A proline sits in a helix of the antibiotic biosynthesis monooxygenase from Actinomycetota, with a glutamine just before it and a run of arginines beyond. This patch is the target for an antibody Fv. All structures and outcomes here are computed, reflecting how good each interface looks in prediction, and none has been tested by experiment.

The target: MQAAGVTDDSARVVTVFRSRLREDAGANGYYELTAKLDARARAMPGFVDAKTFTAADGERVTVVTFDNAEHQRAWGQDPEHREAQRRGREEFYSEYSISVCEERHRGVFRRG

The starting Fv: VH: QITLKESGPTLVKPTQTLTLTCTFSGFSLDSAGVWVSWIRQPPGKALEWLASIHWNDEKYYNPSLKSRLTVTKDTSKNQVVLTMTNMDPVDTATYYCARLENFSFAYWGQGTLVTVSS VL: DIQMTQSPSSLSTSVGDRVTITCRASQDIYDDLAWYQQKPGKAPKLLIYDADTLQSGVASRFSGSGSGTDFTFTISSLQPEDVATYFCQQGDSLSFTFGQGTKLEIK

Folding the sequences together gives this model.
Amino acid sequence: MQAAGVTDDSARVVTVFRSRLREDAGANGYYELTAKLDARARAMPGFVDAKTFTAADGERVTVVTFDNAEHQRAWGQDPEHREAQRRGREEFYSEYSISVCEERHRGVFRRG
Amino acid sequence: QITLKESGPTLVKPTQTLTLTCTFSGFSLDSAGVWVSWIRQPPGKALEWLASIHWNDEKYYNPSLKSRLTVTKDTSKNQVVLTMTNMDPVDTATYYCARLENFSFAYWGQGTLVTVSS
Amino acid sequence: DIQMTQSPSSLSTSVGDRVTITCRASQDIYDDLAWYQQKPGKAPKLLIYDADTLQSGVASRFSGSGSGTDFTFTISSLQPEDVATYFCQQGDSLSFTFGQGTKLEIK
Repeated sequence: MQAAGVTDDSARVVTVFRSRLREDAGANGYYELTAKLDARARAMPGFVDAKTFTAADGERVTVVTFDNAEHQRAWGQDPEHREAQRRGREEFYSEYSISVCEERHRGVFRRG
Repeated sequence: QITLKESGPTLVKPTQTLTLTCTFSGFSLDSAGVWVSWIRQPPGKALEWLASIHWNDEKYYNPSLKSRLTVTKDTSKNQVVLTMTNMDPVDTATYYCARLENFSFAYWGQGTLVTVSS
Repeated sequence: DIQMTQSPSSLSTSVGDRVTITCRASQDIYDDLAWYQQKPGKAPKLLIYDADTLQSGVASRFSGSGSGTDFTFTISSLQPEDVATYFCQQGDSLSFTFGQGTKLEIK
């Protein structure tokens, strides 16, 4: 076994974005903007996956995965993404949190 | 080592078009998330952002000057070119190119003074 | 257009003194503020980004604080090499804007 202590700079980076929408978010154009940003994120180098879930109490979580930290930082510094985050604070969200995580392990199961 | 350097004319007559070239090394504009900007500073006055060009060829301009500005890149030469039309004496300034990080200008060229006069 | 207003416009003080410069934004810019040092004939040098994060290689006597509209830049103990003009810059909008600068001199 190889000695421990080597950091894998190519580890996937998973961003967990939790939010609650304002009641007027849809009227303010939320769904149109998020569709545009989803398309833009999918076109970024190193994009792996993105999915949004809605809990029974209305909380939303979006999980976005990039293949490494460099590509995730490029998305975080994207000008259209930046402007959308600014607009979200003012027009769409009553609250949100962002966690940027390095993936330490991944397992997959599919019946088939 | 990241470096940037501005080149072009130092004296321009009113109404002429200014063309400045930023030549850089230590990074590529083909790299995701990279962008280069032009900023000027009239003598004794505040810095003024002019334009930025992004790795995916998207361009952003100062709204007050947008009709006069064009920014382009040649990634094979590691160059960004700024064109500014209809120069006037009030455009006399030191012109810088810079690389943006964290929405702050972390790397700057040395600047080139452009004087606009008859 | 986010306007950035610095205070004071100039300051003269002694080596070893604590220096404080303020910057106010015309609207909420959260923590999207940078501070620069510029010596005569030189390009600006980034000192602080995100209001309080020290740029790599910058001396620890420099610091920043604030959020929203009111920001403060501090030199804990002024050194002779700190004679320069200092600028703030907002990075909240893509139409980046700079403060007018504060000229710092030593008595």

Numbering runs sequentially along each chain. Binder residues carry VH or VL, and unmarked residues are the target's.

That proline, Pro79, starts out surrounded by VH Trp35, VH His54, VH Tyr60 and VL Leu94. To one side, VH Ala32 and VH Trp55 cover the loop at Pro45, and VH Glu58 pairs with Arg40. VH Asn102 and VH Phe103 meet Gln77. Along the arginines, VL Asp32 pairs with Arg82, and VL Asp92 with Arg86 and Arg89.

VH Y60K is strongly disfavored by the calculation. The tyrosine ring lies against Pro79, a natural partner for an aromatic face. With lysine the Fv cannot be placed reliably, so there are no new contacts to read, but a flexible cation is probably a poor stand-in on so basic a surface. The starting Fv remains the current lead.

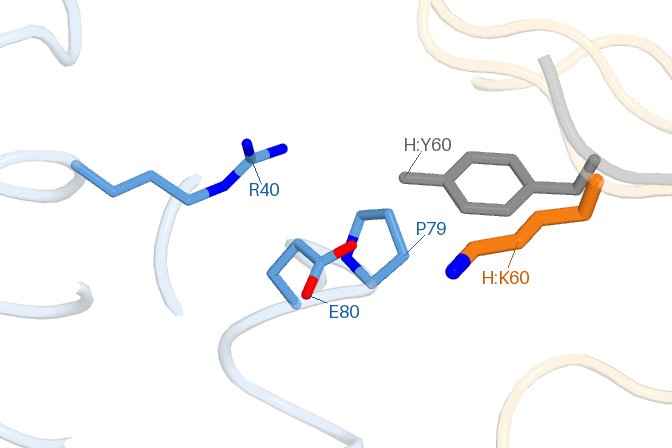
VH Y60K is overlaid on the starting pose beside Arg40, Pro79 and Glu80, with the old side chain gray, the new one orange and target residues blue. In every panel, a dashed line is a polar contact in that particular model; some don't hold up in repeat predictions, and the text doesn't count them.

The calculation favors VL Q27E with VL D32E, and this mutant becomes the current lead. Where the glutamine only grazes Arg86, VL Glu27 forms a salt bridge, despite the nearby Glu90. VL Glu32 keeps the bridge to Arg82 and, one methylene longer, also rests against it. VH Asn102 gains a backbone hydrogen bond to Gln77, and VL Leu94 reaches Arg82. Better pairing with the arginines is the likely reason, though neither swap is tested alone.

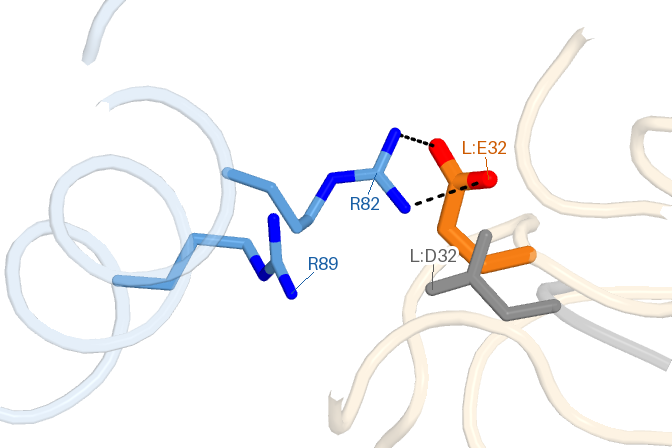
VL D32E is shown with Arg82 and Arg89.

VH E101T is disfavored. Either side chain merely brushes Gln77, so direct contact explains little. However, the VH Asn102 backbone bond to Gln77 and the VL Leu94 contact with Arg82 both vanish, suggesting that a branched, neutral residue here alters how CDR-H3 sits.

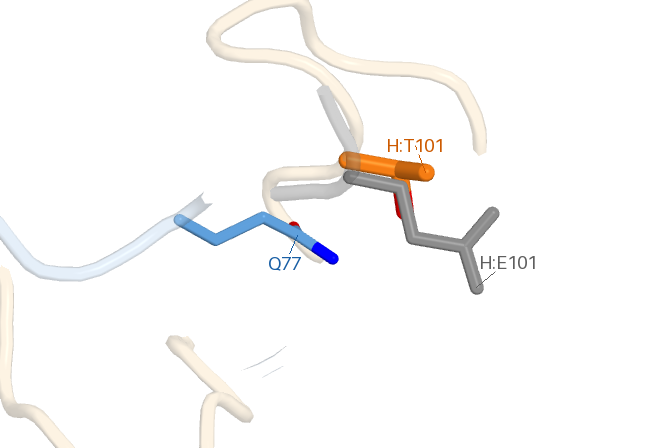
VH E101T is shown beside Gln77.

VH Y60H is disfavored by the calculation as well. Histidine still leans on Pro79, but its smaller, more polar ring may cover the proline less well. VH Glu58 also ends up near Glu80, putting two negative charges together.

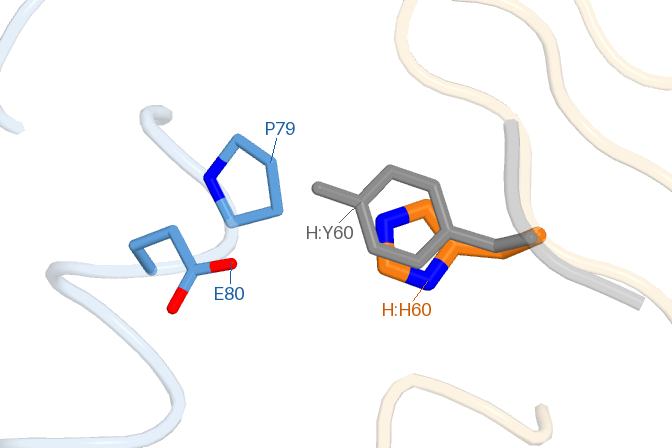
VH Y60H appears with Pro79 and Glu80.

VL Y30F is favored and joins the current lead. Without its hydroxyl, the ring stays on Arg89 and also meets Tyr96, perhaps because a nonpolar tip settles more easily against that aromatic neighbor. Elsewhere VH Trp35 gains contact with Gln77. VH Glu58 approaches Glu80 here too, so that proximity is evidently tolerable.

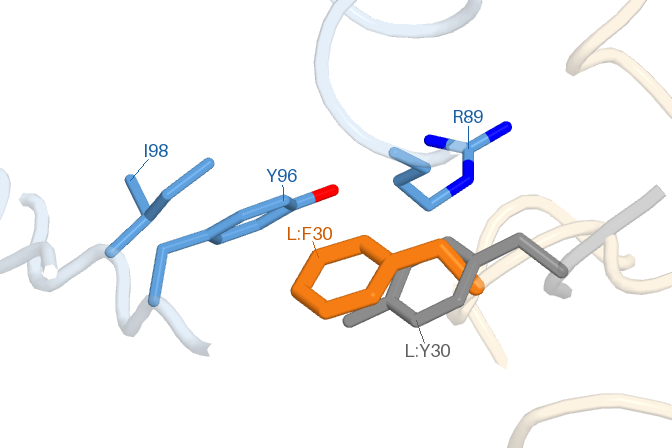
VL Y30F is drawn with Arg89, Tyr96 and Ile98.

Combining VH Y60T, VH E101T and VH F103L gives a strongly disfavored mutant. The Fv adopts a different pose: VH Thr60 has no stable contact, and VH Leu103 lies on Ala43, whereas the phenylalanine spans Gln77 and Arg82. Removing two aromatic rings plausibly unseats the interface, though the cost cannot be divided among the swaps.

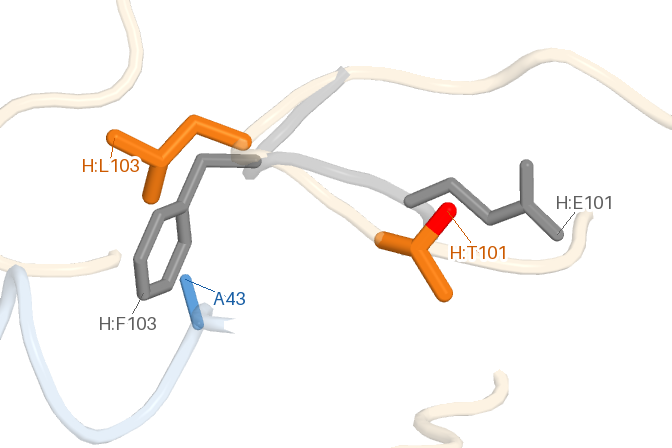
VH F103L and VH E101T are shown with Ala43.

The calculation also strongly disfavors VH R99K with VL S93W and VL L94A. VH position 99 makes no lasting contact either way. The new tryptophan spreads over Pro79, Glu80 and Glu83, while the alanine gives up nearly all of the leucine's hold on Pro79, Arg82 and Glu83. The pose shifts, VH His54 leaves Pro79, and VH Gly33 loses its backbone hydrogen bond to Gln77. Relocating bulk within CDR-L3 seems to pull VH out of register.

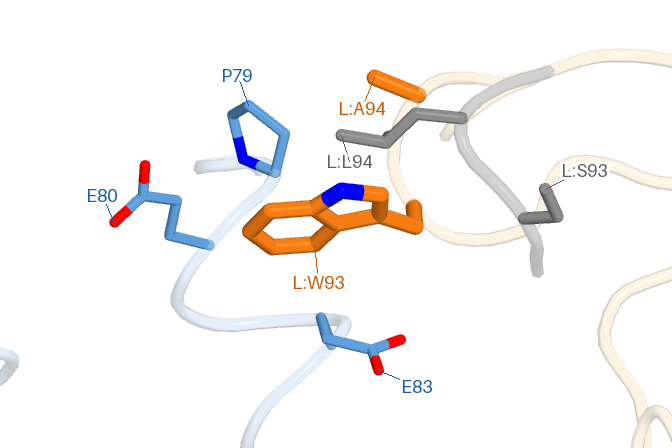
VL S93W and VL L94A appear with Pro79, Glu80 and Glu83.

VL F30V paired with VL D92I is heavily disfavored. No dependable pose emerges, so only what is removed can be described: a ring against Arg89 and Tyr96, and an acid bridging Arg86 and Arg89. Two branched aliphatic side chains presumably offer these arginines little.

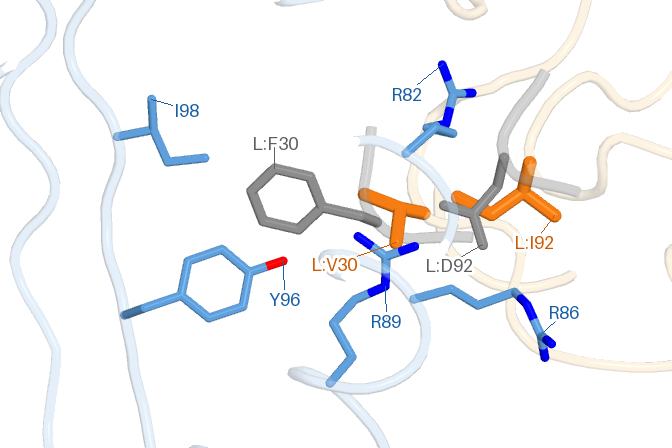
VL D92I and VL F30V are drawn with Arg82, Arg86, Arg89 and Tyr96.

On its own, VL D92P is strongly disfavored by the calculation. Proline still touches Arg86 but forms neither salt bridge, although VL Glu32 picks up Arg89. Across the interface, VH Gly33 and VH Trp35 lose contacts with Gln77. Such distant losses suggest that proline's constrained backbone matters beyond the missing charge.

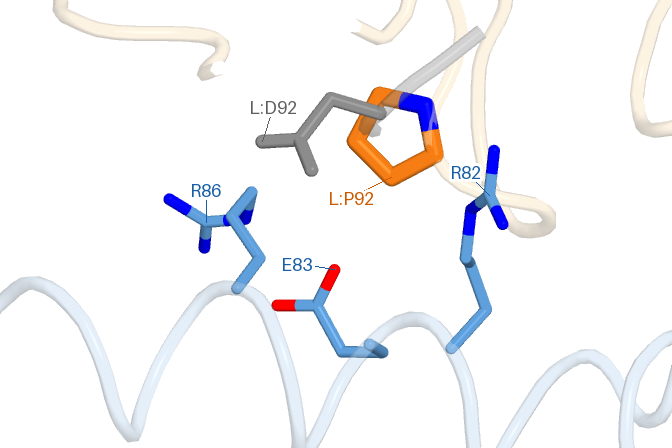
VL D92P is shown with Arg82, Glu83 and Arg86.

The mutant carrying VH G33F and VL I29L is disfavored. The phenylalanine reaches Pro45, Glu70, His71 and Ala74, but the glycine's backbone bond to Gln77 goes, and VH Ala32 comes off Pro45. VL position 29 skims Arg89 as before. The added surface apparently does not repay what it displaces.

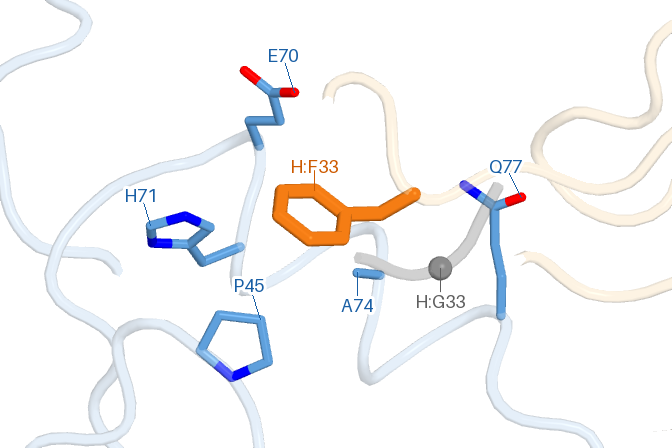
VH G33F appears among Pro45, Glu70, His71, Ala74 and Gln77.

Together, VH A32M, VL E32D and VL G91N are strongly disfavored. Each adds something locally: methionine reaches His71 and Ala74, asparagine makes another hydrogen bond to Arg82, and aspartate bridges Arg89, though it loses the close packing against Arg82. Meanwhile Gln77 loses contacts with VH Gly33, VH Trp35 and VH Asn102, which probably outweighs those gains.

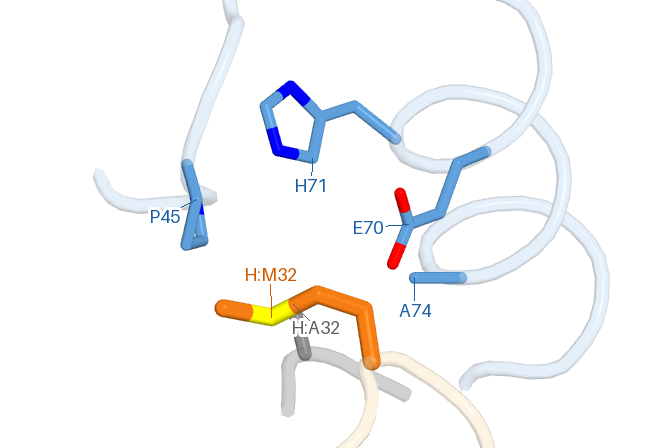
VH A32M is drawn with Pro45, Glu70, His71 and Ala74.

The calculation strongly disfavors the combination of VL F30S, VL E32D and VL G91E. Serine keeps Arg89 but not Tyr96, and aspartate bridges Arg82 and Arg89. VL Glu91 finds no salt bridge, keeping just the backbone bond to Arg82 that glycine already makes. VH Gly33 and VH Trp35 again lose contacts with Gln77. Simply adding acid near the arginines does not appear sufficient.

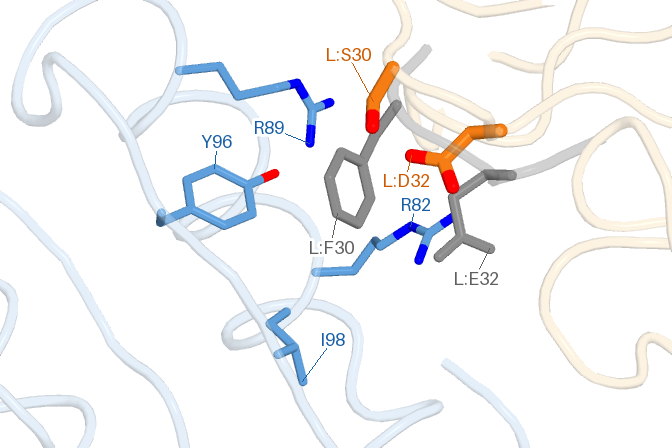
VL F30S and VL E32D are shown with Arg82, Arg89 and Tyr96.

VL L94Y is disfavored. Tyrosine retains Pro79 and Glu83 but drops Arg82. Although VH Tyr60 gains a hydrogen bond to Glu80, VH Trp35 slips off Gln77 and VL Phe30 off Tyr96, as if the ring were too large for the leucine's place.

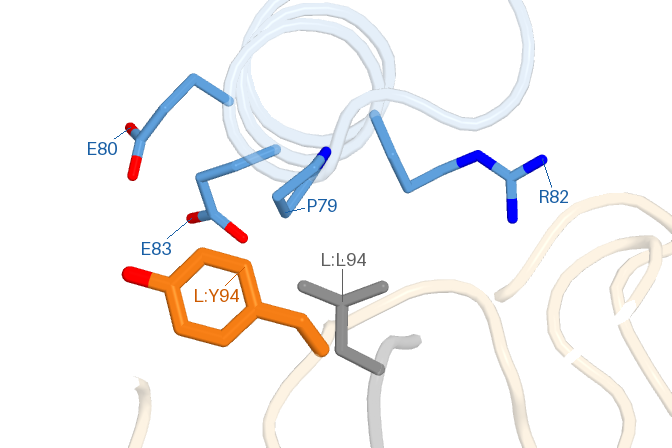
VL L94Y appears with Pro79, Glu80, Arg82 and Glu83.

VH A32G, too, is disfavored by the calculation. The alanine's methyl rests on Pro45, whereas glycine only grazes Ala74. With no other contact changing, that small hydrophobic contact seems worth having, though extra backbone flexibility could also contribute.

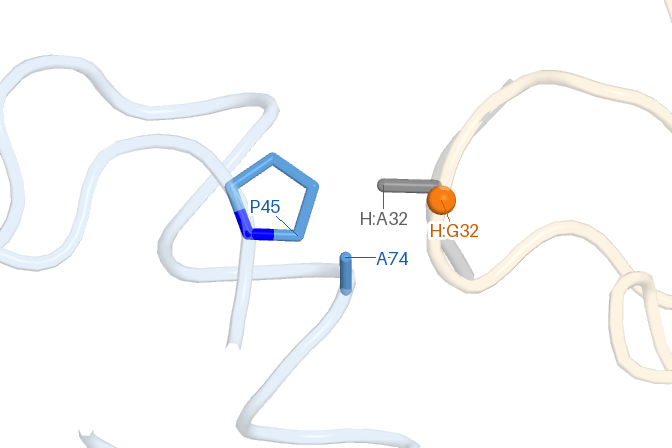
VH A32G is drawn with Pro45 and Ala74.

VH H54F, VH E101D and VL D92S are favored as a set, and all three enter the current lead. Phenylalanine extends the histidine's contact with Pro79 across Gln77 and Asp78. VH Asp101 stays peripheral, but its neighbor VH Leu100 gains a backbone hydrogen bond to Gln77. VL Ser92 surrenders both salt bridges, which may be affordable because VL Glu27 holds Arg86 and VL Glu32 now takes Arg89. VL Phe30 loses Tyr96, and VL Leu94 loses Arg82. A closer fit around Gln77 could explain the net gain, but no single swap can be credited.

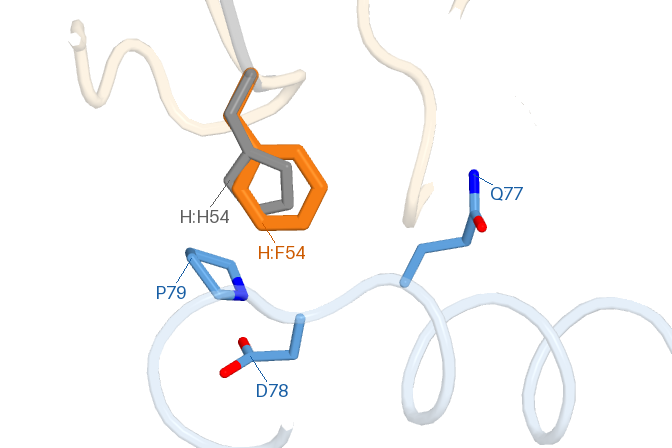
VH H54F is shown with Gln77, Asp78 and Pro79.

Against this lead, VH F54V with VH F103Y is disfavored. The tyrosine keeps Gln77 and Arg82 and adds hydrogen bonds to the backbone of Gln77 and Asp78. Valine, however, makes no sustained contact, and the VH Leu100 bond to Gln77 disappears. Losing the ring at VH position 54 looks the likelier cause, leaving the tyrosine's own value unknown.

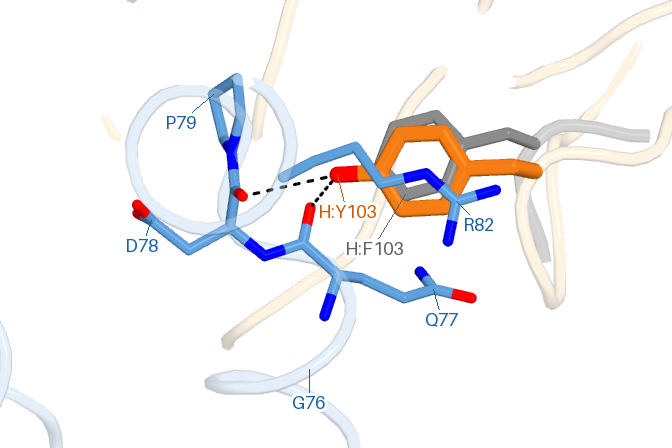
VH F103Y appears with Gln77, Asp78, Pro79 and Arg82.

VL S92R with VL L94H is strongly disfavored by the calculation. The arginine pairs with Glu90 and engages Arg86 through packing and a backbone bond, but the histidine loses the leucine's contact with Pro79. The bridges from VL Glu27 to Arg86 and from VL Glu32 to Arg89 break, as does the VH Leu100 bond to Gln77. A cation among the target's arginines may upset their pairing while the proline is left less covered.

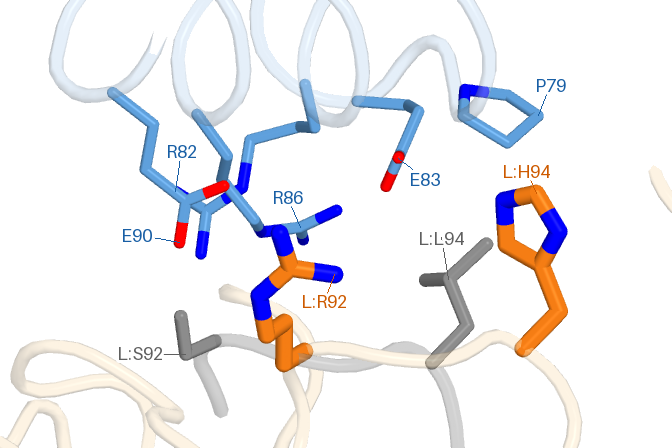
VL S92R and VL L94H are drawn with Pro79, Arg82, Arg86 and Glu90.

The best design overall carries VH H54F and VH E101D with VL Q27E, VL Y30F, VL D32E and VL D92S. The calculation strongly favors it over the start and models its interface with confidence.

Its sequence: VH: QITLKESGPTLVKPTQTLTLTCTFSGFSLDSAGVWVSWIRQPPGKALEWLASIFWNDEKYYNPSLKSRLTVTKDTSKNQVVLTMTNMDPVDTATYYCARLDNFSFAYWGQGTLVTVSS VL: DIQMTQSPSSLSTSVGDRVTITCRASEDIFDELAWYQQKPGKAPKLLIYDADTLQSGVASRFSGSGSGTDFTFTISSLQPEDVATYFCQQGSSLSFTFGQGTKLEIK

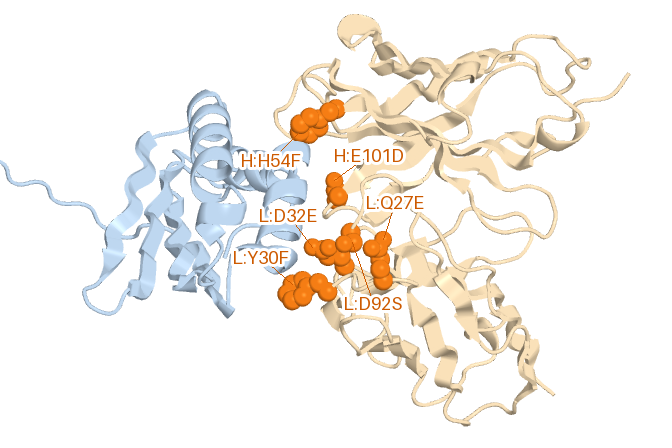
The final complex is shown with the target pale blue, the binder pale orange and the side chains that differ from the start as orange spheres.

The predictions favor a binder that encloses Pro79 with large, mostly nonpolar side chains: VH Trp35, VH Phe54, VH Tyr60 and VL Leu94. Gln77 is best met by backbone hydrogen bonds from VH Gly33, VH Leu100 and VH Asn102, with VH Phe103 alongside and an acid retained at VH position 101. At the edge, VH Ala32 and VH Trp55 cover Pro45, and VH Glu58 pairs with Arg40. For Arg82, Arg86 and Arg89, the preferred partners are glutamates at VL positions 27 and 32, phenylalanine at VL position 30 and the backbone of VL Gly91. In that setting, a small polar residue suffices at VL position 92.

The predictions go against mutants that strip rings from around Pro79 and Gln77, add bulk at VH positions 32 and 33, or put proline, isoleucine or arginine at VL position 92, although much of that evidence comes from combined swaps. New contacts at the margins repeatedly fail to make up for disturbing those around Gln77.